# Antibody Fv variants against a DUF982 domain-containing protein

The target is a DUF982 domain-containing protein from the Rhizobium/Agrobacterium group.

Target sequence: MTEEDFCRRFITQIELLCSDGRKPFGLVPRWYAMVVASRYWRECGQDGMSPEECAIEDSAYWEDDRRP

Starting Fv, with heavy and light chains each numbered sequentially: VH: QVQLVQSGAEVKKPGASVKVSCKAFGYIFTNKGIHWVRQAPGQGLEWVGWIFPRNGFTKYAQKFQGRVTMTRDTSISTAYMELSRLRSDDTAVYYCARLNRFPLGSWLDVWGQGTMVTVSS VL: DIQMTQSPSSVSASVGDRVTIACRASQDIRSDLNWYQQRPGKAPQLLIYAASNLQSGVPSRFSGSGSGTDFTLTINSLQPEDFATYYCQQTFSTPFTFGGGTKLEIK

Folding the sequences together gives this model.
Amino acid sequence: MTEEDFCRRFITQIELLCSDGRKPFGLVPRWYAMVVASRYWRECGQDGMSPEECAIEDSAYWEDDRRP
Amino acid sequence: QVQLVQSGAEVKKPGASVKVSCKAFGYIFTNKGIHWVRQAPGQGLEWVGWIFPRNGFTKYAQKFQGRVTMTRDTSISTAYMELSRLRSDDTAVYYCARLNRFPLGSWLDVWGQGTMVTVSS
Amino acid sequence: DIQMTQSPSSVSASVGDRVTIACRASQDIRSDLNWYQQRPGKAPQLLIYAASNLQSGVPSRFSGSGSGTDFTLTINSLQPEDFATYYCQQTFSTPFTFGGGTKLEIK
């Protein structure tokens, strides 16, 4: 899988996860996903974690970002 | 209230294996990655690898590839690091730490107390 | 792998002094740089995340700055509890490497 294919699928999955109106850290979902997709490629996408799994992992952190 | 509690000190001979546990309290264990960092006596911090507890995905620093295995048991909120074929230069304190993220950053916000592993003949 | 170089390796200072510790990355890491404090015999503790953000509970005398490759931790008006070893860490790309540390000693 290329980085381009990985990032495209990652962005699609973030948008799907936000279809209920959630905003990751209060940001527009597509814009947020475009900003962070390459980070997941660098951290784990090259090592066989799917773009969809990476997006689901990322969404776990959205719930805990409210610390002052 | 969030804390990571590690298993006790270990003394091992060269060629043996060690398995260190890290039990999480006060947060949803499957929501955050667990990283392992070691520190040899009088030395700096060295990243060993990480595991994402939800799916068990792991990545290791190349120097440990083939000798380290990281696992977890989500039913007891516990992560494990096993290091095999121990040598004297594996003597170190081994820390687990929880990764947190914000839109453009990641950091280790909670650390376990450390587990001393001593490898001696 | 991204190499992190800290300087100085040690510094002696007095209570009330201002101390600056440098950290340099071998490539652009944007703002993905954290600082940790480690007191003797204790686990490291997060001080600064994403270059400049204070962790909850960290005194305002600590500050971080920088982006790209050059980063600085500053401690204004040193207190007795600040004598420890300080580490930077990049989280731009795995492996998440640490600097070699800076030991801050009382003069």
């Amino acid at each position: 899988m290329t980085e381009e294919d990985f990032c495209r699928r990652f962005i699609t999955q973030i948008e799907l996860l936000c279809s209920d109106g959630r905003k990751p850290f209060g940001l527009v979902p597509r814009w947020y996903a475009m900003v962070v997709a390459s980070r997941y490629w660098r951290e784990c996408g090259q090592d066989g974690m799917s773009p969809e799994e990476c997006a689901i992992e990322d969404s776990a952190y959205w719930e805990d970002d409210r610390r002052p | 209230q969030v804390q990571l509690v590690q298993s006790g000190a270990e003394v091992k001979k060269p060629g043996a294996s060690v398995k260190v546990s890290c039990k999480a309290f006060g947060y949803i264990f499957t929501n955050k990655g667990i990283h392992w960092v070691r520190q040899a006596p009088g030395q700096g911090l060295e990243w060993v690898g990480w595991i994402f507890p939800r799916n068990g995905f792991t990545k290791y620093a190349q120097k440990f590839q083939g000798r380290v295995t990281m696992t977890r048991d989500t039913s007891i909120s516990t992560a494990y690091m096993e290091l095999s074929r121990l040598r004297s230069d594996d003597t170190a304190v081994y820390y687990c730490a929880r990764l947190n993220r914000f839109p453009l950053g990641s950091w280790l916000d909670v650390w376990g107390q450390g587990t001393m592993v001593t490898v001696s003949s | 792998d991204i190499q992190m170089t800290q300087s100085p390796s040690s510094v002696s200072a007095s209570v009330g002094d201002r101390v600056t510790i440098a950290c340099r990355a071998s490539q652009d890491i944007r703002s993905d740089l954290n600082w940790y404090q480690q007191r003797p015999g204790k686990a490291p503790q997060l001080l600064i995340y994403a270059a400049s953000n204070l962790q909850s509970g960290v005194p305002s005398r600590f500050s971080g700055s920088g982006s790209g490759t050059d980063f600085t931790l500053t401690i204004n008006s040193l207190q007795p509890e600040d004598f420890a070893t300080y580490y930077c860490q990049q989280t731009f790309s795995t492996p998440f490497t640490f600097g070699g540390g800076t030991k801050l000693e009382i003069k």

Every structure and effect described here is a prediction, and none rests on a measurement.

1. Is light Phe96→Trp affinity-enhancing, affinity-reducing or affinity-neutral? It is predicted to be affinity-enhancing. In CDR-L3, Phe rests against target Glu43, while the larger Trp only grazes it. Meanwhile heavy Phe52 gains contact with target Met49, and heavy Arg54 forms a salt bridge with target Glu57, so the benefit may be indirect. This candidate becomes the parent, the design to which further changes are made and compared.

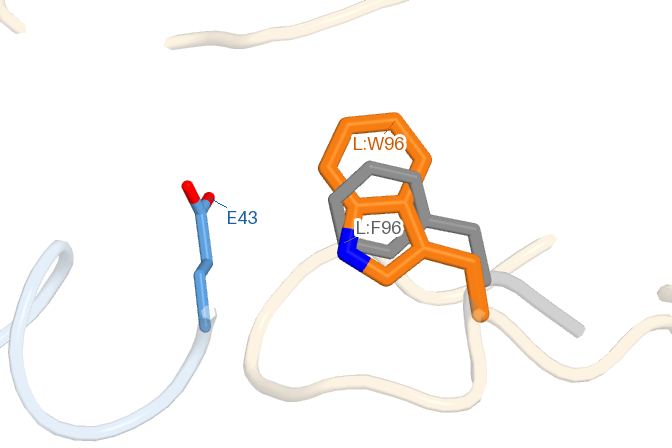
Light Phe96→Trp beside target Glu43, with the old side chain gray, the new one orange and the target residue blue. Dashes in these pictures mark polar contacts in a single prediction; the discussion ignores those that don't recur across predictions.

2. If we make heavy Asn31→Asp, do we lose affinity? No, predicted affinity is kept. Both side chains lie against target Ala60 from CDR-H1, and the added charge finds no partner. Elsewhere, heavy Asn55 gains a hydrogen bond to target Glu53, and heavy Phe102 leaves target Arg67. A tie leaves the parent unchanged.

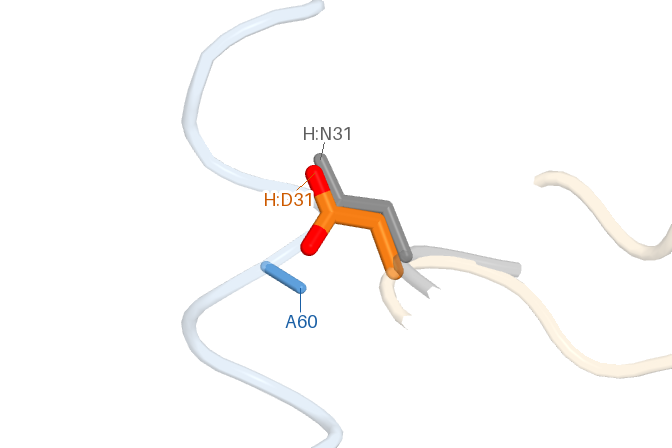
Heavy Asn31→Asp beside target Ala60.

3. Would the light Arg30→Tyr candidate bind more weakly than the parent, or more strongly? Probably neither; they are modelled as roughly equal. This CDR-L1 arginine sits near another positive charge, target Arg42, whereas Tyr makes no lasting target contact. Removing a repulsion can help, but this one seems to cost little.

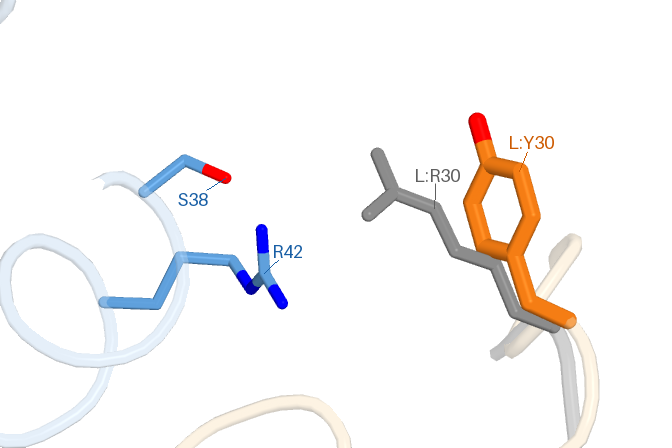
Light Arg30→Tyr with target Ser38 and Arg42.

4. What happens to affinity with heavy Phe52→Arg + heavy Ser106→Thr? Computed affinity holds steady. In CDR-H2, Phe52 touches target Cys44, Met49 and Glu57. Arg keeps the last two, forms salt bridges with target Glu53 and Glu57, and hydrogen-bonds to the Glu53 backbone. In CDR-H3, Thr106 only skims the target, as Ser did. Heavy Arg101 also gains a bridge to target Glu57, but heavy Arg54 loses its own, so gains and losses may cancel.

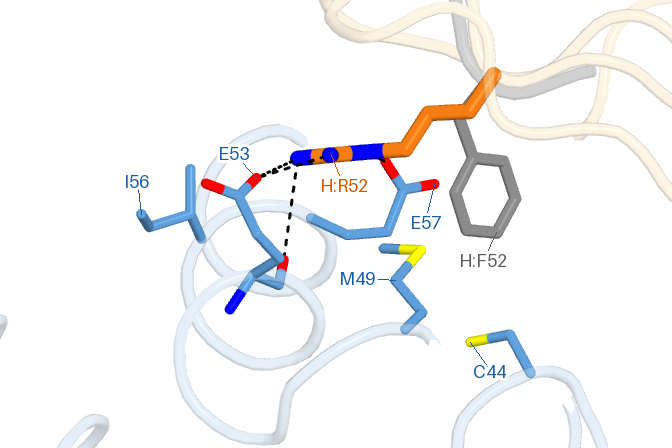
Heavy Phe52→Arg among target Cys44, Met49, Glu53, Ile56 and Glu57.

5. Which binds more strongly, heavy Arg54→Phe or the parent? The parent, by prediction. This CDR-H2 position trades its salt bridge with target Glu57 for a nonpolar contact with target Ile56. Although heavy Trp50 and Arg101 pick up contacts with Glu57, a positive side chain appears to suit this acidic patch better than a ring.

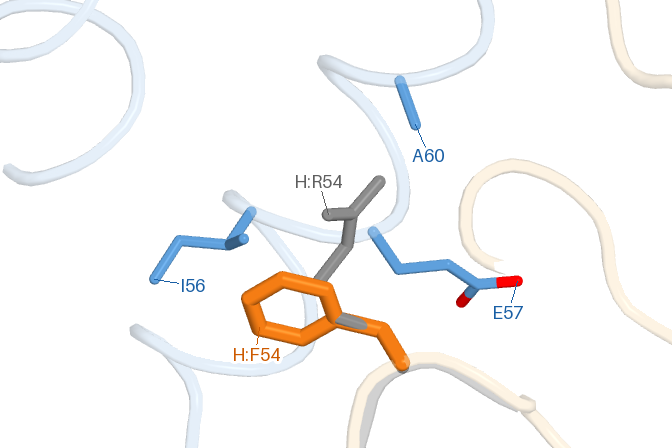
Heavy Arg54→Phe with target Ile56, Glu57 and Ala60.

6. Should we expect heavy Phe57→Met to improve, impair or maintain binding? It is expected to impair it. The CDR-H2 ring lies against target Cys44, Asp47 and Met49. The flexible replacement keeps Met49 but shifts toward target Glu53 and Glu57, and neighbouring contacts rearrange. Hydrophobicity alone seems insufficient here, and the ring's flat shape probably matters.

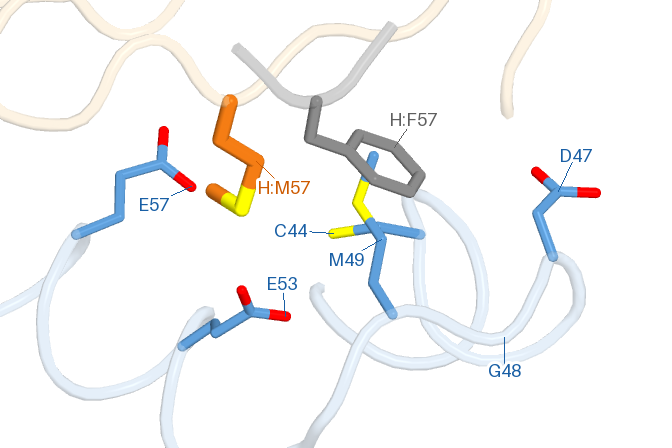
Heavy Phe57→Met among target Cys44, Asp47, Met49, Glu53 and Glu57.

7. Does heavy Arg101→Lys + light Phe92→Tyr count as enhancing, reducing or neutral for affinity? Reducing, in the prediction. In CDR-H3, Arg101 nestles against target Tyr40 and Tyr61, hydrogen-bonds to Tyr40 and forms a salt bridge with target Glu43. Lys keeps the hydrogen bond and Tyr61, but pairs with target Glu57, which heavy Arg54 loses. In CDR-L3, Tyr92 holds target Arg42 just as Phe did. That makes Lys the likelier cause, though neither change is tested alone.

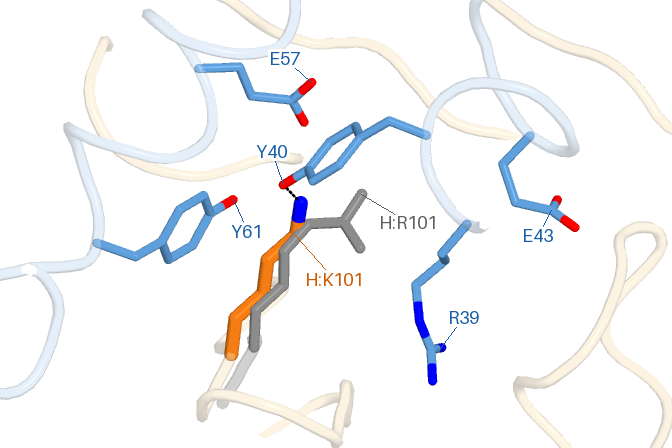
Heavy Arg101→Lys with target Arg39, Tyr40, Glu43, Glu57 and Tyr61.

8. Does making heavy Asn31→Leu cost affinity? No, modelled affinity is kept. Leu touches target Ala60 as Asn does, and new polar links from heavy Arg54 and Asn55 to target Glu53 bring no clear benefit. With amide, acidic and nonpolar side chains faring alike, this position looks tolerant.

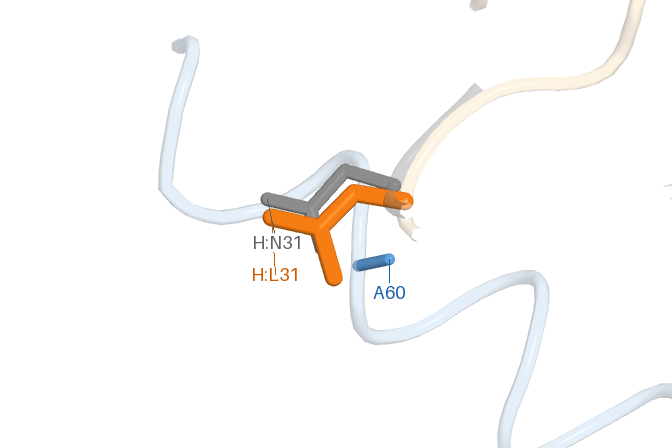
Heavy Asn31→Leu beside target Ala60.

9. Would heavy Lys59→Tyr + heavy Arg101→Leu bind more weakly or more strongly than the parent? Far more weakly, the prediction says. In CDR-H2, Tyr59 still touches target Asp47 but cannot reproduce the lysine's salt bridge to it. Leu101 retains only target Tyr61, giving up Tyr40 and the bridge to Glu43. Losing both charge pairs plausibly explains the large drop, but their shares cannot be separated.

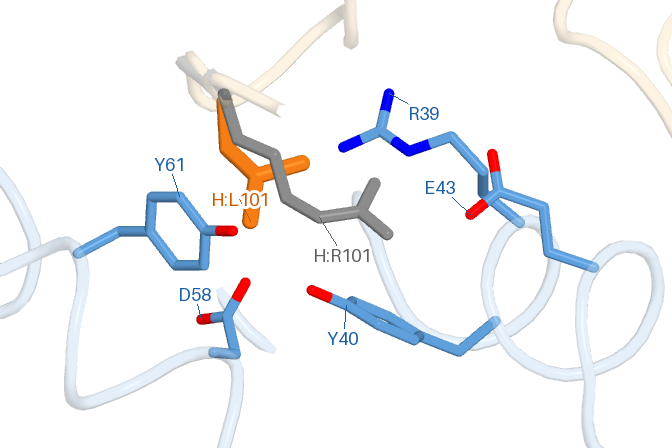
Heavy Arg101→Leu with target Arg39, Tyr40, Glu43, Asp58 and Tyr61.

10. What happens to affinity when heavy Lys59→Ser is introduced? Predicted affinity falls. A hydrogen bond to target Asp47 replaces the salt bridge and the close fit of the longer side chain. Target Glu57 also exchanges heavy Arg54 for heavy Arg101 as its partner. This single change suggests that heavy position 59 needs reach and positive charge, consistent with the Tyr candidate.

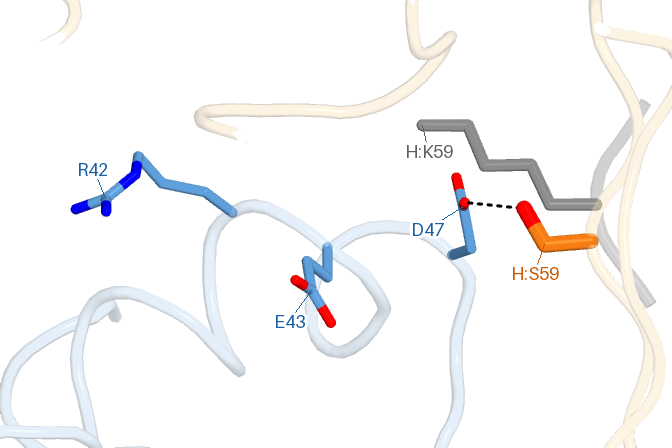
Heavy Lys59→Ser with target Arg42, Glu43 and Asp47.

11. Between heavy Phe102→Asn and the parent, which is the stronger binder? The candidate is computed to be stronger. At this CDR-H3 position, both residues touch target Phe25 and make a backbone hydrogen bond to target Arg39, but Asn drops the contact with target Arg67. Heavy Lys59 gains a hydrogen bond to the target Glu43 backbone, while light Ser93 and Thr94 loosen from target Arg42 and Glu43. These contacts do not clearly explain the gain. The candidate becomes the parent.

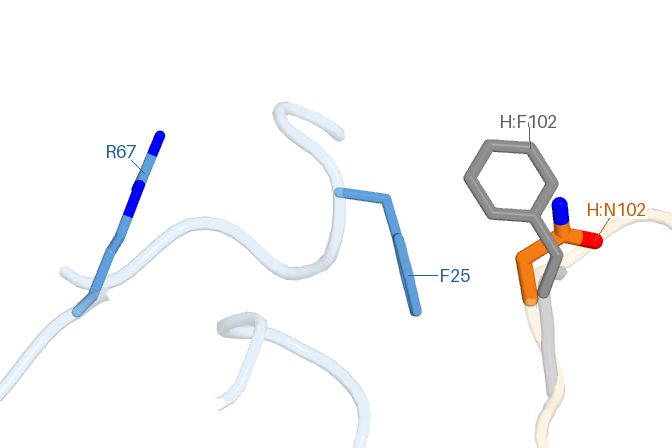
Heavy Phe102→Asn with target Phe25 and Arg67.

12. Is light Arg30→Gly likely to improve, impair or maintain binding? It is predicted to maintain it. Deleting the side chain removes the positive charge near target Arg42 and adds no stable contact, again suggesting that the repulsion is minor.

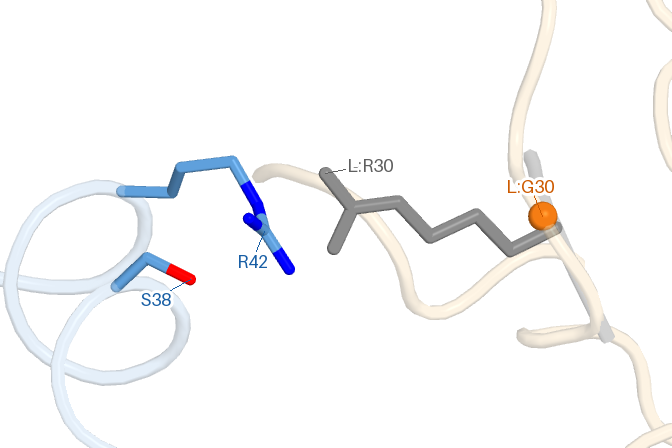
Light Arg30→Gly with target Ser38 and Arg42.

13. On the current parent, is light Arg30→Tyr enhancing, reducing or neutral? It is modelled as affinity-neutral. Tyr again removes the like charge beside target Arg42 without settling against the target. A change can behave differently in a new background, but heavy Asn102 makes no evident difference to this one.

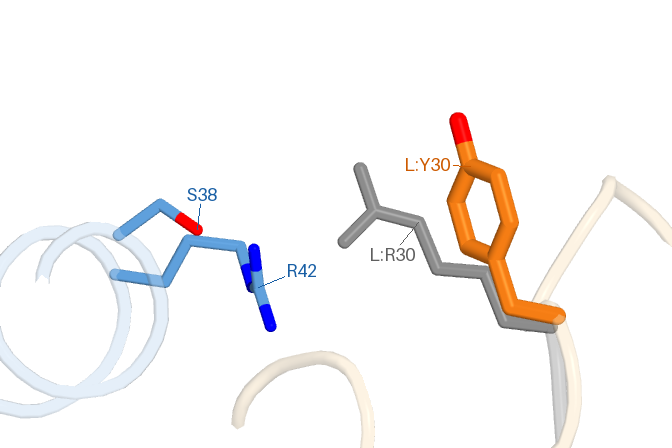
Light Arg30→Tyr shown with target Ser38 and Arg42.

14. If we make heavy Arg101→Val + light Thr94→Lys, do we lose affinity? Yes, computed affinity falls. Val keeps only target Tyr61, losing Tyr40 and Glu43. In CDR-L3, where Thr94 hardly reaches the target, Lys supplies its own salt bridge to Glu43, while heavy Lys59 loses its bond to that residue's backbone. A charge supplied from another loop apparently cannot replace everything the arginine does.

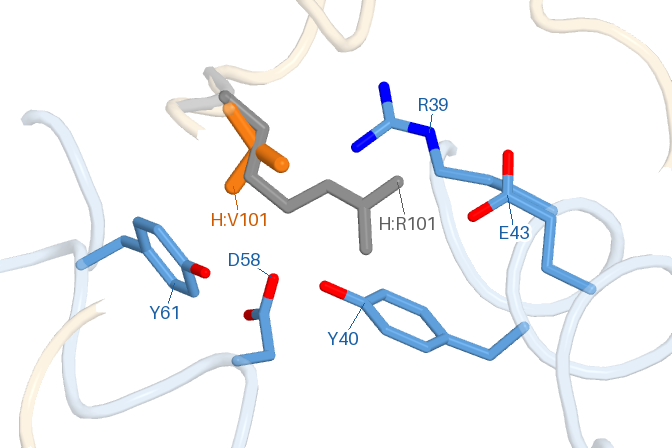
Heavy Arg101→Val with target Arg39, Tyr40, Glu43, Asp58 and Tyr61.

15. Would heavy Leu99→Phe + heavy Asn102→Phe be a weaker or a stronger binder than the parent? Far weaker, by prediction. In CDR-H3, Leu99 sits against target Tyr61, whereas the bulkier Phe only brushes Tyr61 and Glu43. Heavy Phe102 keeps the contacts with target Phe25 and Arg39 but undoes the favorable change of candidate 11. That reversal probably explains part of the loss, and a poor fit at heavy position 99 may add to it.

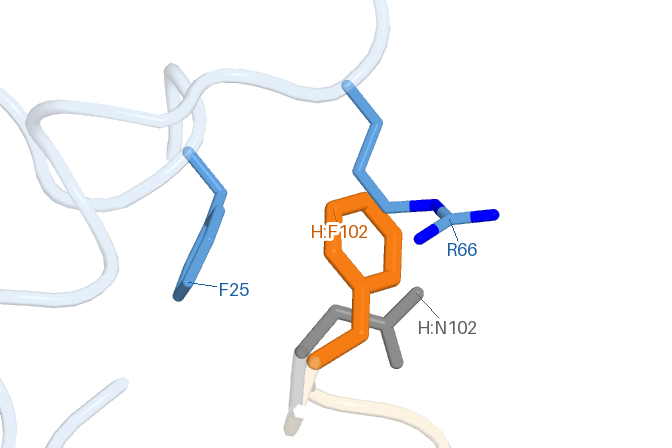
Heavy Asn102→Phe with target Phe25 and Arg66.

16. What does light Asp32→Gln do to affinity? Predicted affinity holds steady. This CDR-L1 aspartate makes only glancing contact with target Arg42, and Gln has no persistent partner. Despite the opposite charges, there seems to be little attraction to lose.

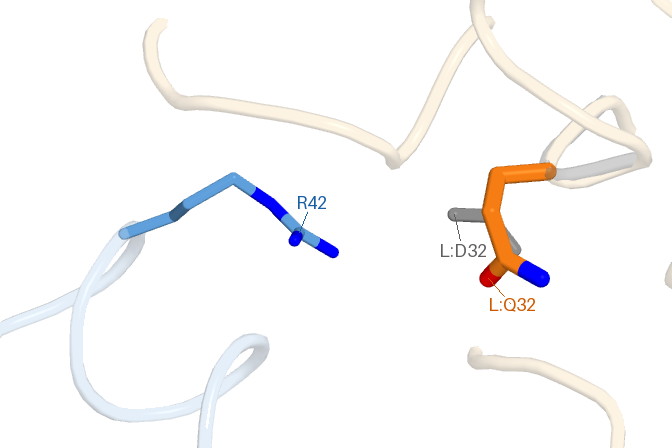
Light Asp32→Gln with target Arg42.

17. Which ranks higher for binding, heavy Phe52→Val + light Ser93→Asp or the parent? The candidate is predicted to be stronger. The smaller Val preserves the contacts with target Met49 and Glu57. In CDR-L3, Asp93 meets target Arg42 where Ser had no firm contact; their charges are complementary, though no salt bridge is modelled. Heavy Lys59 moves its hydrogen bond from the backbone of target Glu43 to that of Arg42, and heavy Arg101 settles against target Arg39. Either change could be responsible, and both pass into the parent.

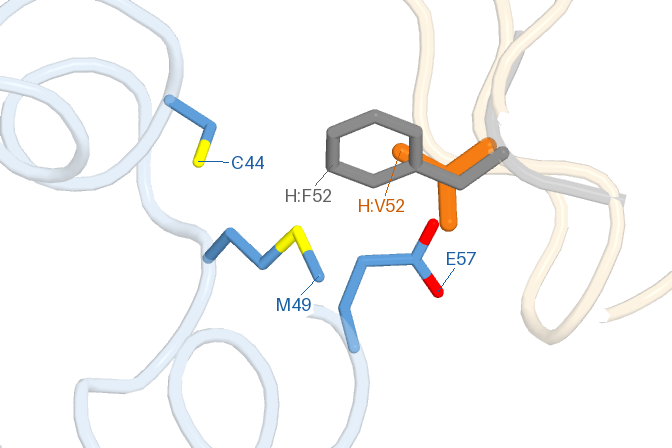
Heavy Phe52→Val with target Cys44, Met49 and Glu57.

18. Would you estimate that heavy Asn100→Thr + heavy Arg101→Tyr improves, impairs or maintains binding? It is expected to impair it greatly. In CDR-H3, position 100 only grazes target Tyr61 with either side chain. Tyr101 stays against target Tyr40 and Tyr61 and hydrogen-bonds to target Tyr32, Tyr40 and Asp58, but the salt bridge to Glu43 disappears. Heavy Lys59 also loses its bond to the target Arg42 backbone. The new hydrogen bonds seem a poor exchange for the charge, although Thr may contribute to the loss.

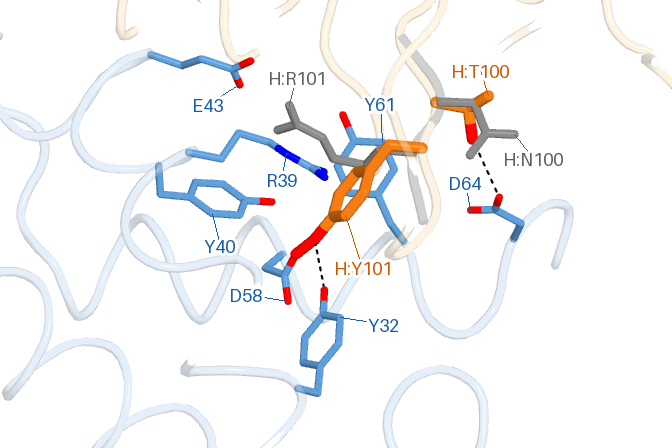
Heavy Asn100→Thr + heavy Arg101→Tyr among target Tyr32, Tyr40, Glu43, Asp58 and Tyr61.

The best design overall is candidate 17, carrying light Phe96→Trp + heavy Phe102→Asn + heavy Phe52→Val + light Ser93→Asp. It is predicted to bind far better than the starting Fv, and its interface is modelled with confidence.

Final sequences: VH: QVQLVQSGAEVKKPGASVKVSCKAFGYIFTNKGIHWVRQAPGQGLEWVGWIVPRNGFTKYAQKFQGRVTMTRDTSISTAYMELSRLRSDDTAVYYCARLNRNPLGSWLDVWGQGTMVTVSS VL: DIQMTQSPSSVSASVGDRVTIACRASQDIRSDLNWYQQRPGKAPQLLIYAASNLQSGVPSRFSGSGSGTDFTLTINSLQPEDFATYYCQQTFDTPWTFGGGTKLEIK

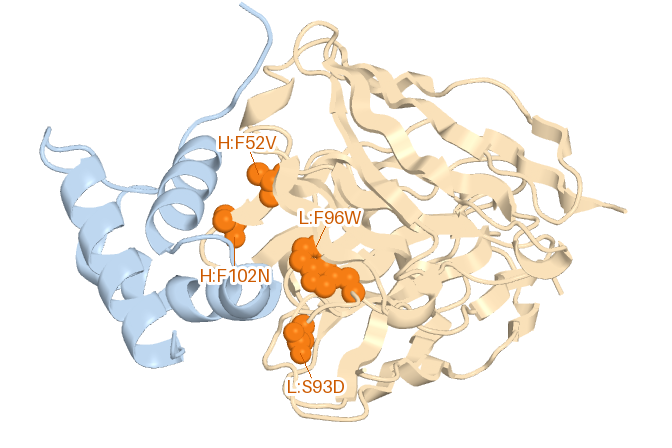
The whole final complex, with the target pale blue, the binder pale orange and the side chains that differ from the start as orange spheres.

The predictions favor a binder that meets this target's acidic helical surface with long, positive side chains: heavy Arg54 at target Glu57, heavy Lys59 at target Asp47, and heavy Arg101 at target Glu43, where it also engages Tyr40 and Tyr61. Every candidate replacing heavy Arg101 fares worse, although each carries a second change.

Around those charges, they favor an aromatic ring at heavy 57 against target Cys44, Asp47 and Met49, Asn over Phe at heavy 102 beside target Phe25, and Trp at light 96 near target Glu43. Val at heavy 52 and Asp at light 93 are favored as a pair, and Leu is the safer choice at heavy 99. Heavy 31, light 30 and light 32 tolerate the changes tried without benefiting from them. The predictions argue against swapping the heavy 57 ring for a flexible chain, and against giving up the positive charges at heavy 54, 59 and 101 for nonpolar contacts or neutral hydrogen bonds.